Interviewer: What is the target?

Designer: It is the C-terminal domain of DnaA, the bacterial protein that starts chromosome replication. The binder is a nanobody. Its structures and the effects of its changes on binding are all computed estimates, untested by experiment.

Interviewer: Here are the sequences, each numbered straight along the chain shown.
Target, DnaA C-terminal domain: MKIEHIKDLIEEKTKLKLQTDSRLQHLVYTRAVLFTLCKKYTTSTLYEIGKLVGRDHASVLHGIKLYNQVIQRYDDRYKDLYNEIEFKIRVHLKLSLKHKDIKYYKHKYGKILVEHRQLLRKYRNLQKKTND
Starting nanobody: QVKLEESGGGLVQAGGSLRLSCAASERISSGSAMAWFRQAPGAEREFVAVILRRSGFTYYADSVKGRFTISRDNAKVTVYLQMNNLKREDTAVYFCAVAEKPYGALDEDEYDYWGQGTQVTVSS

Structure prediction before any mutation:
């Protein structure tokens, strides 16, 4: 999924134009949601993400930290926005697979997720041992 | 432990309507999602509809859009599925599910709690 599509989803939902010089809180917070979702669901760089809204990579990094450390903890309005857009992103990713391939990839991803969870469990057990 | 209990299933003629209910045994977070899935005989369980509890955002499988409506009772920890214009292919066991964190919960693997299911049978 491309970062431009995520921007379009957010702008459609909020009726905002995110590429602006304005530093009003609702725009700063909405751009933080955008940056955080783009980082989670795409392989784009912070530089590429910043270009969507005329910001540098440092501003993108700051926005991601702001979302994770402040907004999602204390402001349900932006957490709800994030969750709704995230749902739409995951629907889009699921529907972009060819119909014939959907069952194949679902099964394969299920195996990868199980293996990933098992590896994380082993890693946590090793950390517990070394911290004792 | 959250327990989910579905009700409202039964036998109905094609073109008819049913309303399913799902009640949670205890309060769940307002940040959670509640959903319906269904499983026809010999098939995998498939997504039907979801509602994000706090925002009220809903999403439907293409096969039920315009015919089914998911809703929530704000005074209770209950979700409903209004099923209109029922077809034979809607015959299935319908399951209620809750995800404590609604990370795009179309997949059954994302749901933390499940009901035991209620049978819906659509006859010609």
């Amino acid at each position: 999924m491309k970062i431009e599509h995520i921007k379009d989803l957010i702008e459609e939902k909020t009726k905002l134009k995110l590429q602006t010089d304005s530093r009003l809180q609702h725009l700063v917070y909405t751009r933080a949601v955008l940056f955080t979702l783009c980082k989670k669901y795409t392989t784009s760089t912070l530089y590429e993400i910043g270009k969507l809204v005329g910001r540098d990579h440092a501003s993108v990094l700051h926005g991601i930290k702001l979302y994770n450390q402040v907004i999602q903890r204390y402001d349900d309005r932006y957490k709800d926005l994030y969750n709704e857009i995230e749902f739409k992103i995951r629907v889009h990713l699921k529907l972009s697979l060819k119909h014939k391939d959907i069952k194949y990839y679902k099964h394969k991803y299920g195996k990868i997720l199980v293996e990933h969870r098992q590896l994380l469990r082993k890693y946590r057990n090793l950390q517990k041992k070394t911290n004792d | 432990q959250v327990k989910l209990e579905e009700s409202g299933g039964g036998l109905v003629q094609a073109g008819g309507s049913l309303r399913l209910s799902c009640a949670a045994s205890e309060r769940i977070s307002s940040g959670s999602a509640m959903a319906w899935f269904r499983q026809a005989p010999g098939a995998e369980r498939e997504f039907v509809a979801v509602i994000l509890r706090r925002s009220g955002f809903t999403y439907y499988a293409d096969s039920v859009k315009g015919r089914f409506t998911i809703s929530r009772d704000n005074a209770k920890v209950t979700v409903y599925l209004q099923m209109n214009n029922l077809k034979r292919e809607d015959t299935a066991v319908y399951f209620c599910a809750v995800a404590e964190k609604p990370y795009g919960a179309l997949d059954e693997d994302e749901y933390d709690y499940w009901g035991q299911g209620t049978q819906v049978t659509v006859s010609s």
Where does the nanobody sit?

Designer: On a helical surface of the target. Asp76, Asp80 and Glu84 give it an acidic side, Phe87 and Val91 a greasy middle, and Arg90 and Lys94 a basic side, with Asn83 adding a polar spot. In the starting model, the binder's CDR2 covers the acidic and greasy parts, while CDR3 reaches the greasy and basic ones.

Interviewer: The first variant pairs F57M in CDR2 with Y103N in CDR3. Phe57 packs against the target's Glu84, Phe87 and Lys88, and Tyr103 makes a backbone hydrogen bond to Arg90. Which is predicted to bind more tightly, the variant or the starting design?

Designer: The starting design, by a large margin, so it stays the incumbent. The model finds no placement of the variant it can trust, so there are no new contacts to read. Losing an aromatic ring beside Phe87 may matter, but the pair can't be separated.

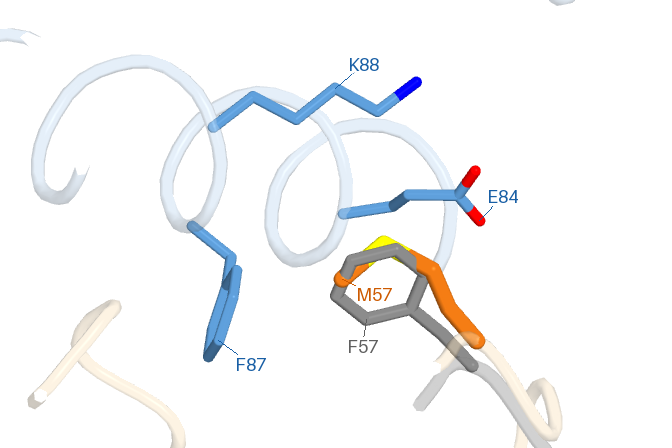
F57M, with the old side chain in gray, the new one in orange and the target's Glu84, Phe87 and Lys88 in blue. The close-ups each come from a single predicted structure, whose polar contacts are dashed; some don't hold up in repeat predictions, and the text doesn't count them.

Interviewer: Next, L52F in CDR2 with E100D in CDR3. Leu52 packs on Asn83; Glu100 has no steady contact with the target. Does this weaken predicted binding?

Designer: No, it strengthens it, and both changes are carried forward. Phe52 now reaches Phe87 as well as Asn83, while Asp100 still touches nothing steadily. The binder also shifts, and Arg54 is no longer close to Lys79, a like charge. Added aromatic contact plausibly helps, though the pair is only tested together.

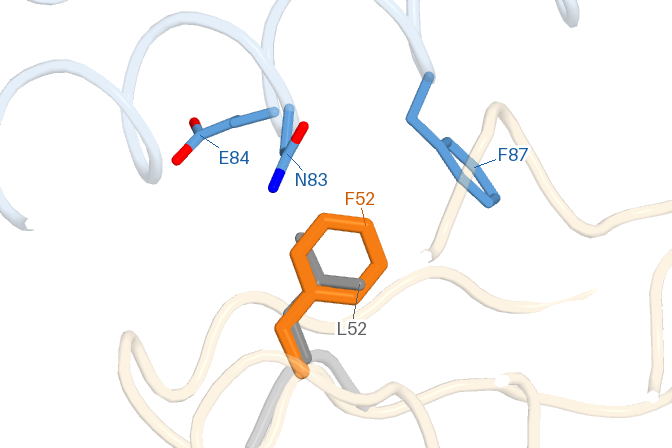
L52F, with the old binder laid onto the new pose, near the target's Asn83, Glu84 and Phe87.

Interviewer: Now two CDR3 changes, Y103F and L106D. In the incumbent, Tyr103 packs on the target's Arg124, and Leu106 on Phe87 and Val91. Is this expected to be a better binder?

Designer: No, a much worse one, and the incumbent stands. Again no reliable pose emerges. Putting a charged aspartate where leucine meets two greasy residues is a likely cause, but Y103F may contribute.

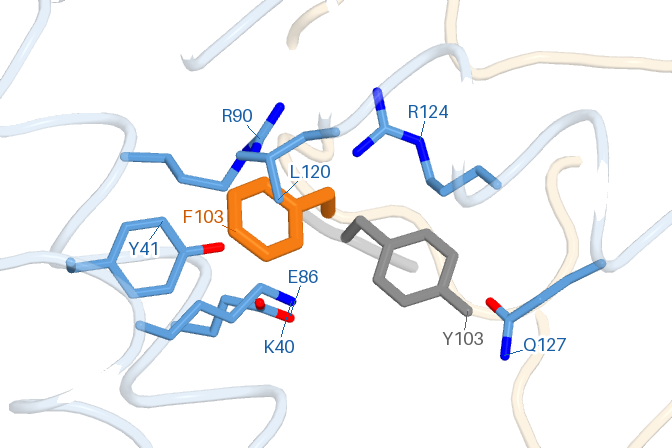
Y103F, laid onto the earlier design's pose, with target residues including Glu86, Arg90 and Arg124.

Interviewer: Then S32A in CDR1 with Y103Q in CDR3. Ser32 has no steady contact, and Tyr103 still packs on Arg124. Does the pair favour or disfavour binding?

Designer: It is predicted to favour it, so both changes join the incumbent. Gln103 packs on Arg90 and makes a backbone hydrogen bond to it, and Leu106 gains Lys94 as the pose shifts. Ala32 still touches nothing steadily. A polar side chain may suit Arg90, but the gain belongs to the pair.

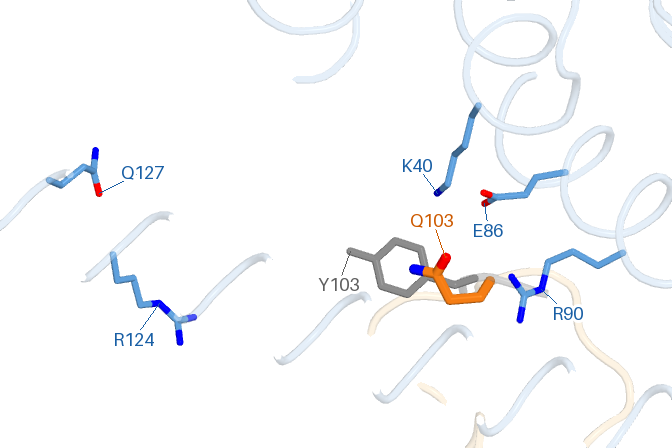
Y103Q near the target's Arg90, Glu86 and Arg124.

Interviewer: A single change in CDR3: A105E. Ala105 only grazes Phe87 and Arg90. True or false: this makes the binder a weaker one?

Designer: True, by prediction, and the incumbent is kept. Glu105 packs on Phe87 and Pro102 picks up Asn83, but Gln103 stops packing on Arg90. A charged side chain probably gains little from a greasy ring.

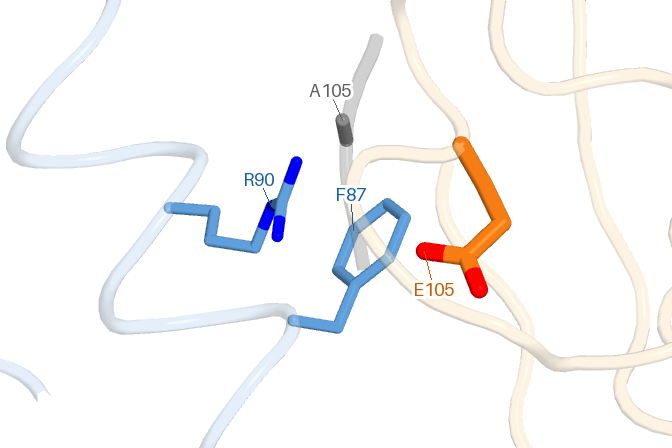
A105E beside the target's Phe87 and Arg90.

Interviewer: Q103H comes with A105W, both in CDR3. Gln103 holds Arg90 through packing and a backbone hydrogen bond, and Ala105 grazes Phe87 and Arg90. Which should bind more tightly, this variant or the incumbent?

Designer: The incumbent, according to the model, so neither change is kept. His103 and Trp105 each make only slight contact with Phe87, though Pro102 gains Asn83. The loss of Gln103's hold on Arg90 fits the result, but the two changes can't be told apart.

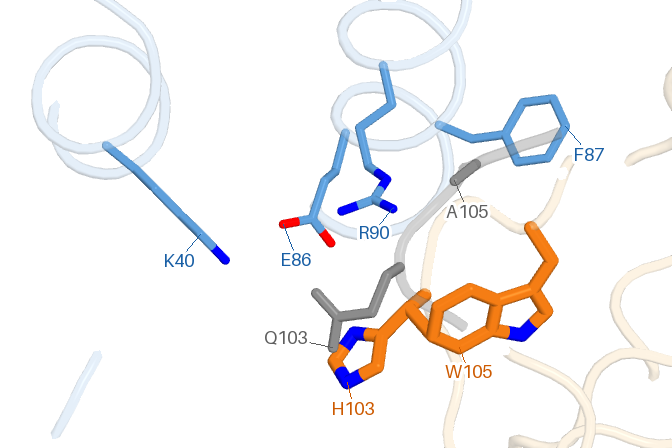
Q103H and A105W near the target's Phe87, Arg90, Glu86 and Lys40.

Interviewer: What about G104Y with A105P, neighbours in CDR3? Gly104 lightly touches Phe87, Arg90 and Val91, and Ala105 the first two. Is binding expected to weaken?

Designer: Yes, greatly, and the incumbent remains. The model offers no dependable pose. One inference is that a bulky tyrosine beside a rigid proline doesn't fit this loop, but neither is tested alone.

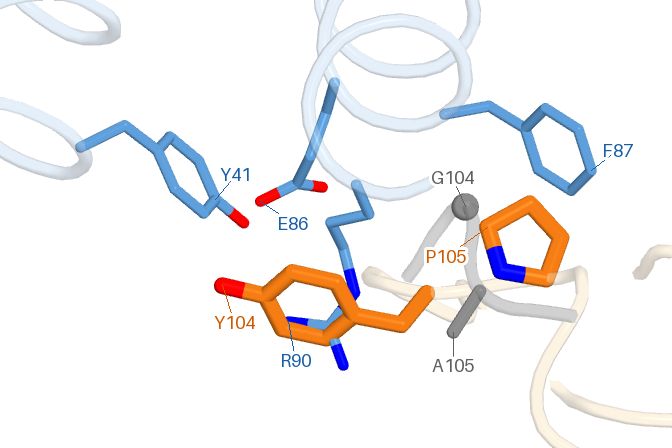
G104Y and A105P, laid onto the earlier design's pose, near the target's Phe87, Arg90, Tyr41 and Glu86.

Interviewer: The same two positions again, as G104S with A105M, starting from the same light contacts. Does that make a better binder?

Designer: No, a worse one is predicted, and the incumbent holds. After a shift in pose, Ser104 grazes Phe87 and Arg90 but not Val91, and Met105 grazes only Phe87. The added side chains bring no firm contact, which may be why.

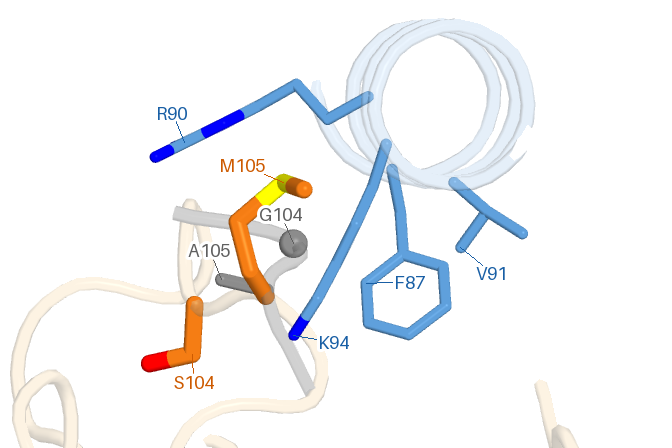
G104S and A105M, with the old binder laid onto the new pose, near the target's Phe87, Arg90, Val91 and Lys94.

Interviewer: Back to CDR2, for R54W with S55A. Arg54 forms salt bridges with Asp76 and Asp80 and packs on both; Ser55 packs on Asp80. Would you say this favours binding?

Designer: The prediction is that it strongly disfavours it, so the incumbent is unchanged. No trustworthy pose is found. Tryptophan can't replace arginine's positive charge opposite two aspartates, a likely reason, though S55A may add to the loss.

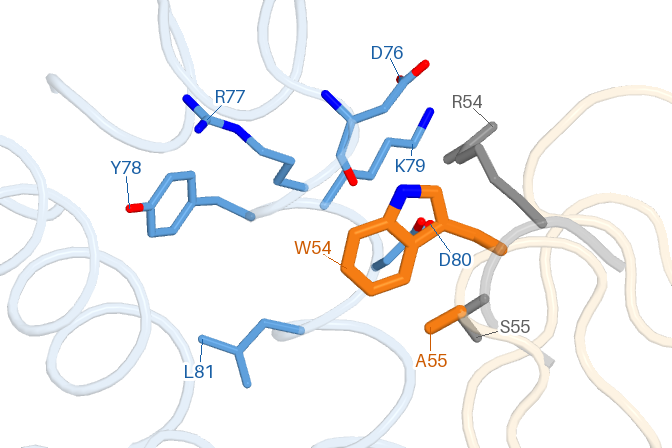
R54W and S55A, laid onto the earlier design's pose, near the target's Asp76, Asp80 and Lys79.

Interviewer: In CDR3, A105G with D107W. Ala105 grazes Phe87 and Arg90, while Asp107 packs on Lys94 and forms a salt bridge with it. True or false: the variant is a weaker binder?

Designer: False; predicted binding barely moves, and the incumbent stays as it is. Trp107 still packs on Lys94 without the salt bridge, Gly105 grazes Phe87, and Gln103 loses its packing on Arg90. Perhaps the packing on Lys94 makes up for the lost charge pair.

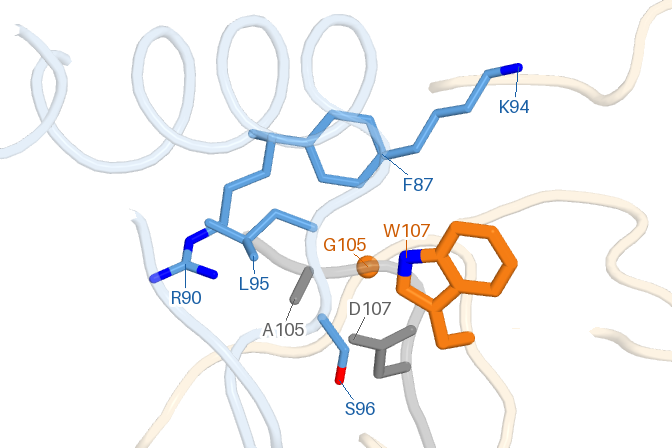
A105G and D107W near the target's Lys94, Phe87 and Arg90.

Interviewer: F57A now, on its own. Phe57 packs on Glu84, Phe87 and Lys88. Which comes out as the tighter binder, variant or incumbent?

Designer: The incumbent, by a wide predicted margin. Ala57 keeps only Glu84. The pose shifts, and although Phe47 and Phe52 gain contacts, Tyr59 loses Val91, Ser55 trades Asp80 for Glu84, and Gln103 loses its hydrogen bond to Arg90. Alanine is probably too small to cover Phe87.

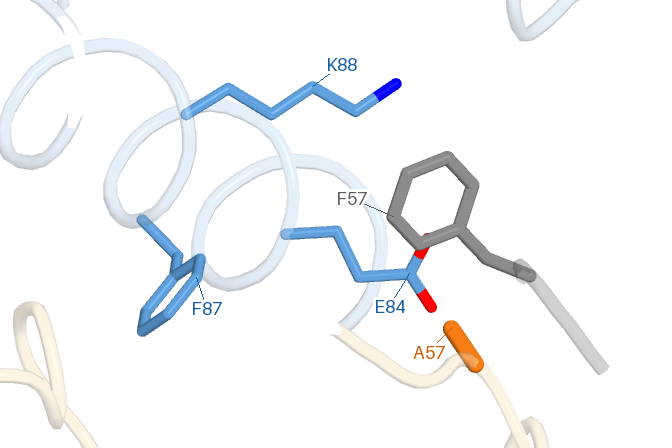
F57A near the target's Glu84, Phe87 and Lys88.

Interviewer: Another single change, Y111V, late in CDR3. Tyr111 makes no steady contact with the target. Does this weaken binding?

Designer: No, predicted binding improves, and Y111V is carried forward. Val111 touches nothing steadily either, but the pose shifts: Phe47 reaches Phe87, Phe52 reaches Glu84 and Pro102 reaches Asn83, while Gln103's hydrogen bond to Arg90 goes. The benefit looks indirect, and the contacts don't show how it arises.

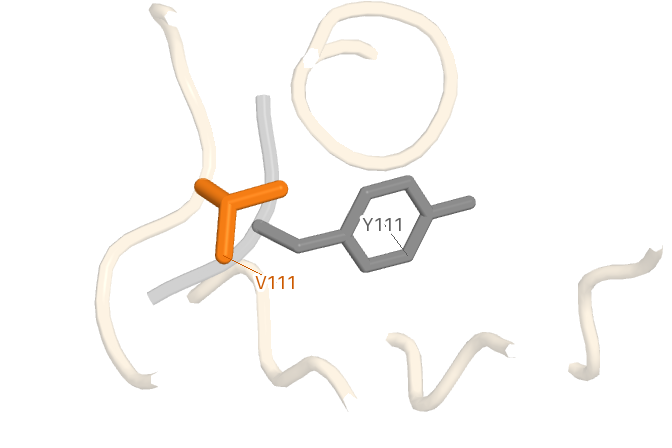
Y111V, with no target residue close enough to be drawn.

Interviewer: Position 57 once more, with F57K. Phe57 still covers Glu84, Phe87 and Lys88. Is the result a better binder?

Designer: No, a far worse one by prediction, so phenylalanine stays. Lys57 packs only on Glu84. Asp107 gains a salt bridge with Arg90, but Ser55 loses Asp80. A positive charge is a poor stand-in for a ring against Phe87, and it sits near Lys88, which may add to the cost.

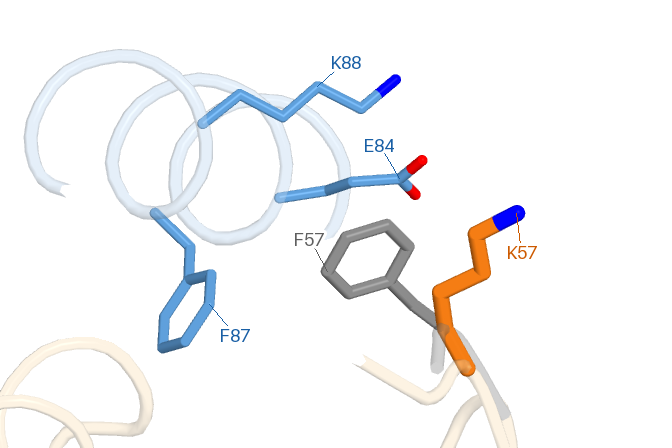
F57K near the target's Glu84, Phe87 and Lys88.

Interviewer: S55R in CDR2 is joined by Q103F in CDR3. Ser55 packs on Asp80, and Gln103 now packs on Glu86 and Arg90. Does the pair favour binding or not?

Designer: It is expected to disfavour it, and the incumbent survives. Arg55 gains a salt bridge with Asp80, and Phe103 packs where glutamine did. However, Phe47 loses Phe87, Leu106 loses Lys94 and Glu110 loses its salt bridge with Arg90. The new charge pair apparently doesn't repay those losses.

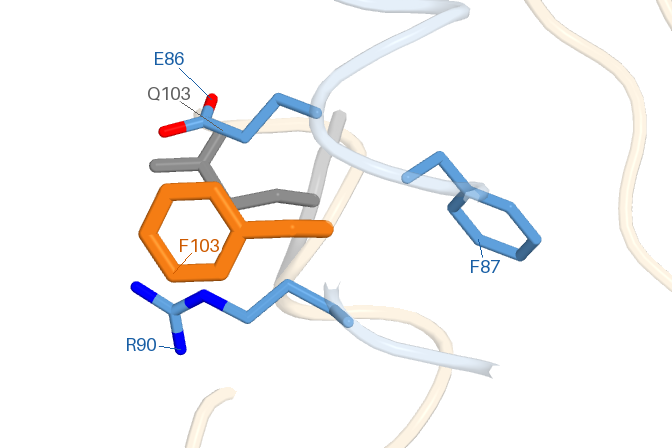
Q103F near the target's Glu86, Phe87 and Arg90.

Interviewer: And P102G with Q103E, side by side in CDR3? Pro102 packs on Asn83, and Gln103 on Glu86 and Arg90. True or false: this gives a weaker binder?

Designer: True, in the model's estimate, so neither change is adopted. Gly102 makes a backbone hydrogen bond to Asn83, and Glu103 forms a salt bridge and a backbone hydrogen bond with Arg90. Yet the pose shifts and Phe52 loses Glu84. Glu103 also brings a negative charge near Glu86, a possible cost.

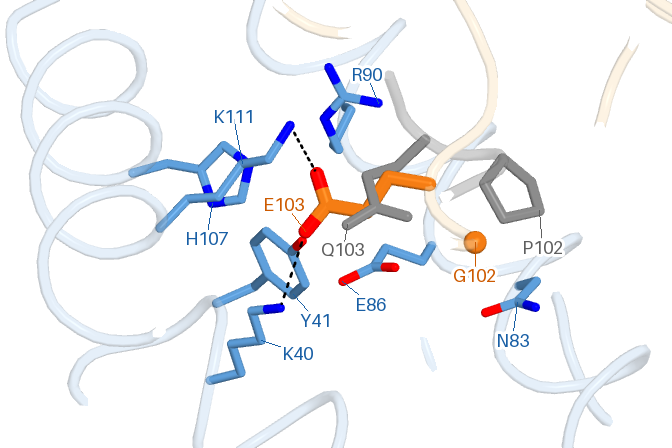
P102G and Q103E, with the old binder laid onto the new pose, near the target's Asn83, Glu86 and Arg90.

Interviewer: So which design is best overall?

Designer: The incumbent after Y111V, which carries S32A, L52F, E100D, Y103Q and Y111V. It is predicted to bind far more tightly than the start, with a confidently modelled interface.
Final nanobody: QVKLEESGGGLVQAGGSLRLSCAASERISSGAAMAWFRQAPGAEREFVAVIFRRSGFTYYADSVKGRFTISRDNAKVTVYLQMNNLKREDTAVYFCAVADKPQGALDEDEVDYWGQGTQVTVSS

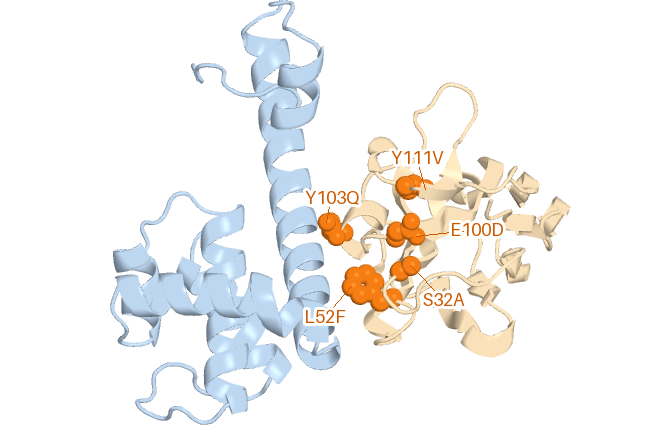
The whole final complex, with the target in pale blue, the binder in pale orange and the side chains that differ from the start as orange spheres.

Interviewer: What does this target want from a binder?

Designer: The predictions favor an aromatic centre on Phe87. Phe57 is the clearest case: alanine and lysine each fail badly there alone, and methionine fails in a pair. Phe52 looks useful beside it, reaching Asn83 and Glu84 too, though it arrived with E100D. At 106, keep a greasy residue over Phe87 and Val91; aspartate there goes with a large loss, in a pair.

Towards Asp76 and Asp80, the models favor a positive charge at 54, again judged from a pair. An extra arginine at 55 shows no benefit in the combination tried.

Facing Arg90, glutamine at 103 sits in the best design, while histidine, phenylalanine and glutamate all appear in weaker pairs. Keep 104 and 105 small: glutamate at 105 is worse alone, and bulkier pairs do no better. The salt bridge from Asp107 to Lys94 seems replaceable. Finally, Y111V suggests that a position without target contacts can still matter, so check the whole pose, not just the new side chain.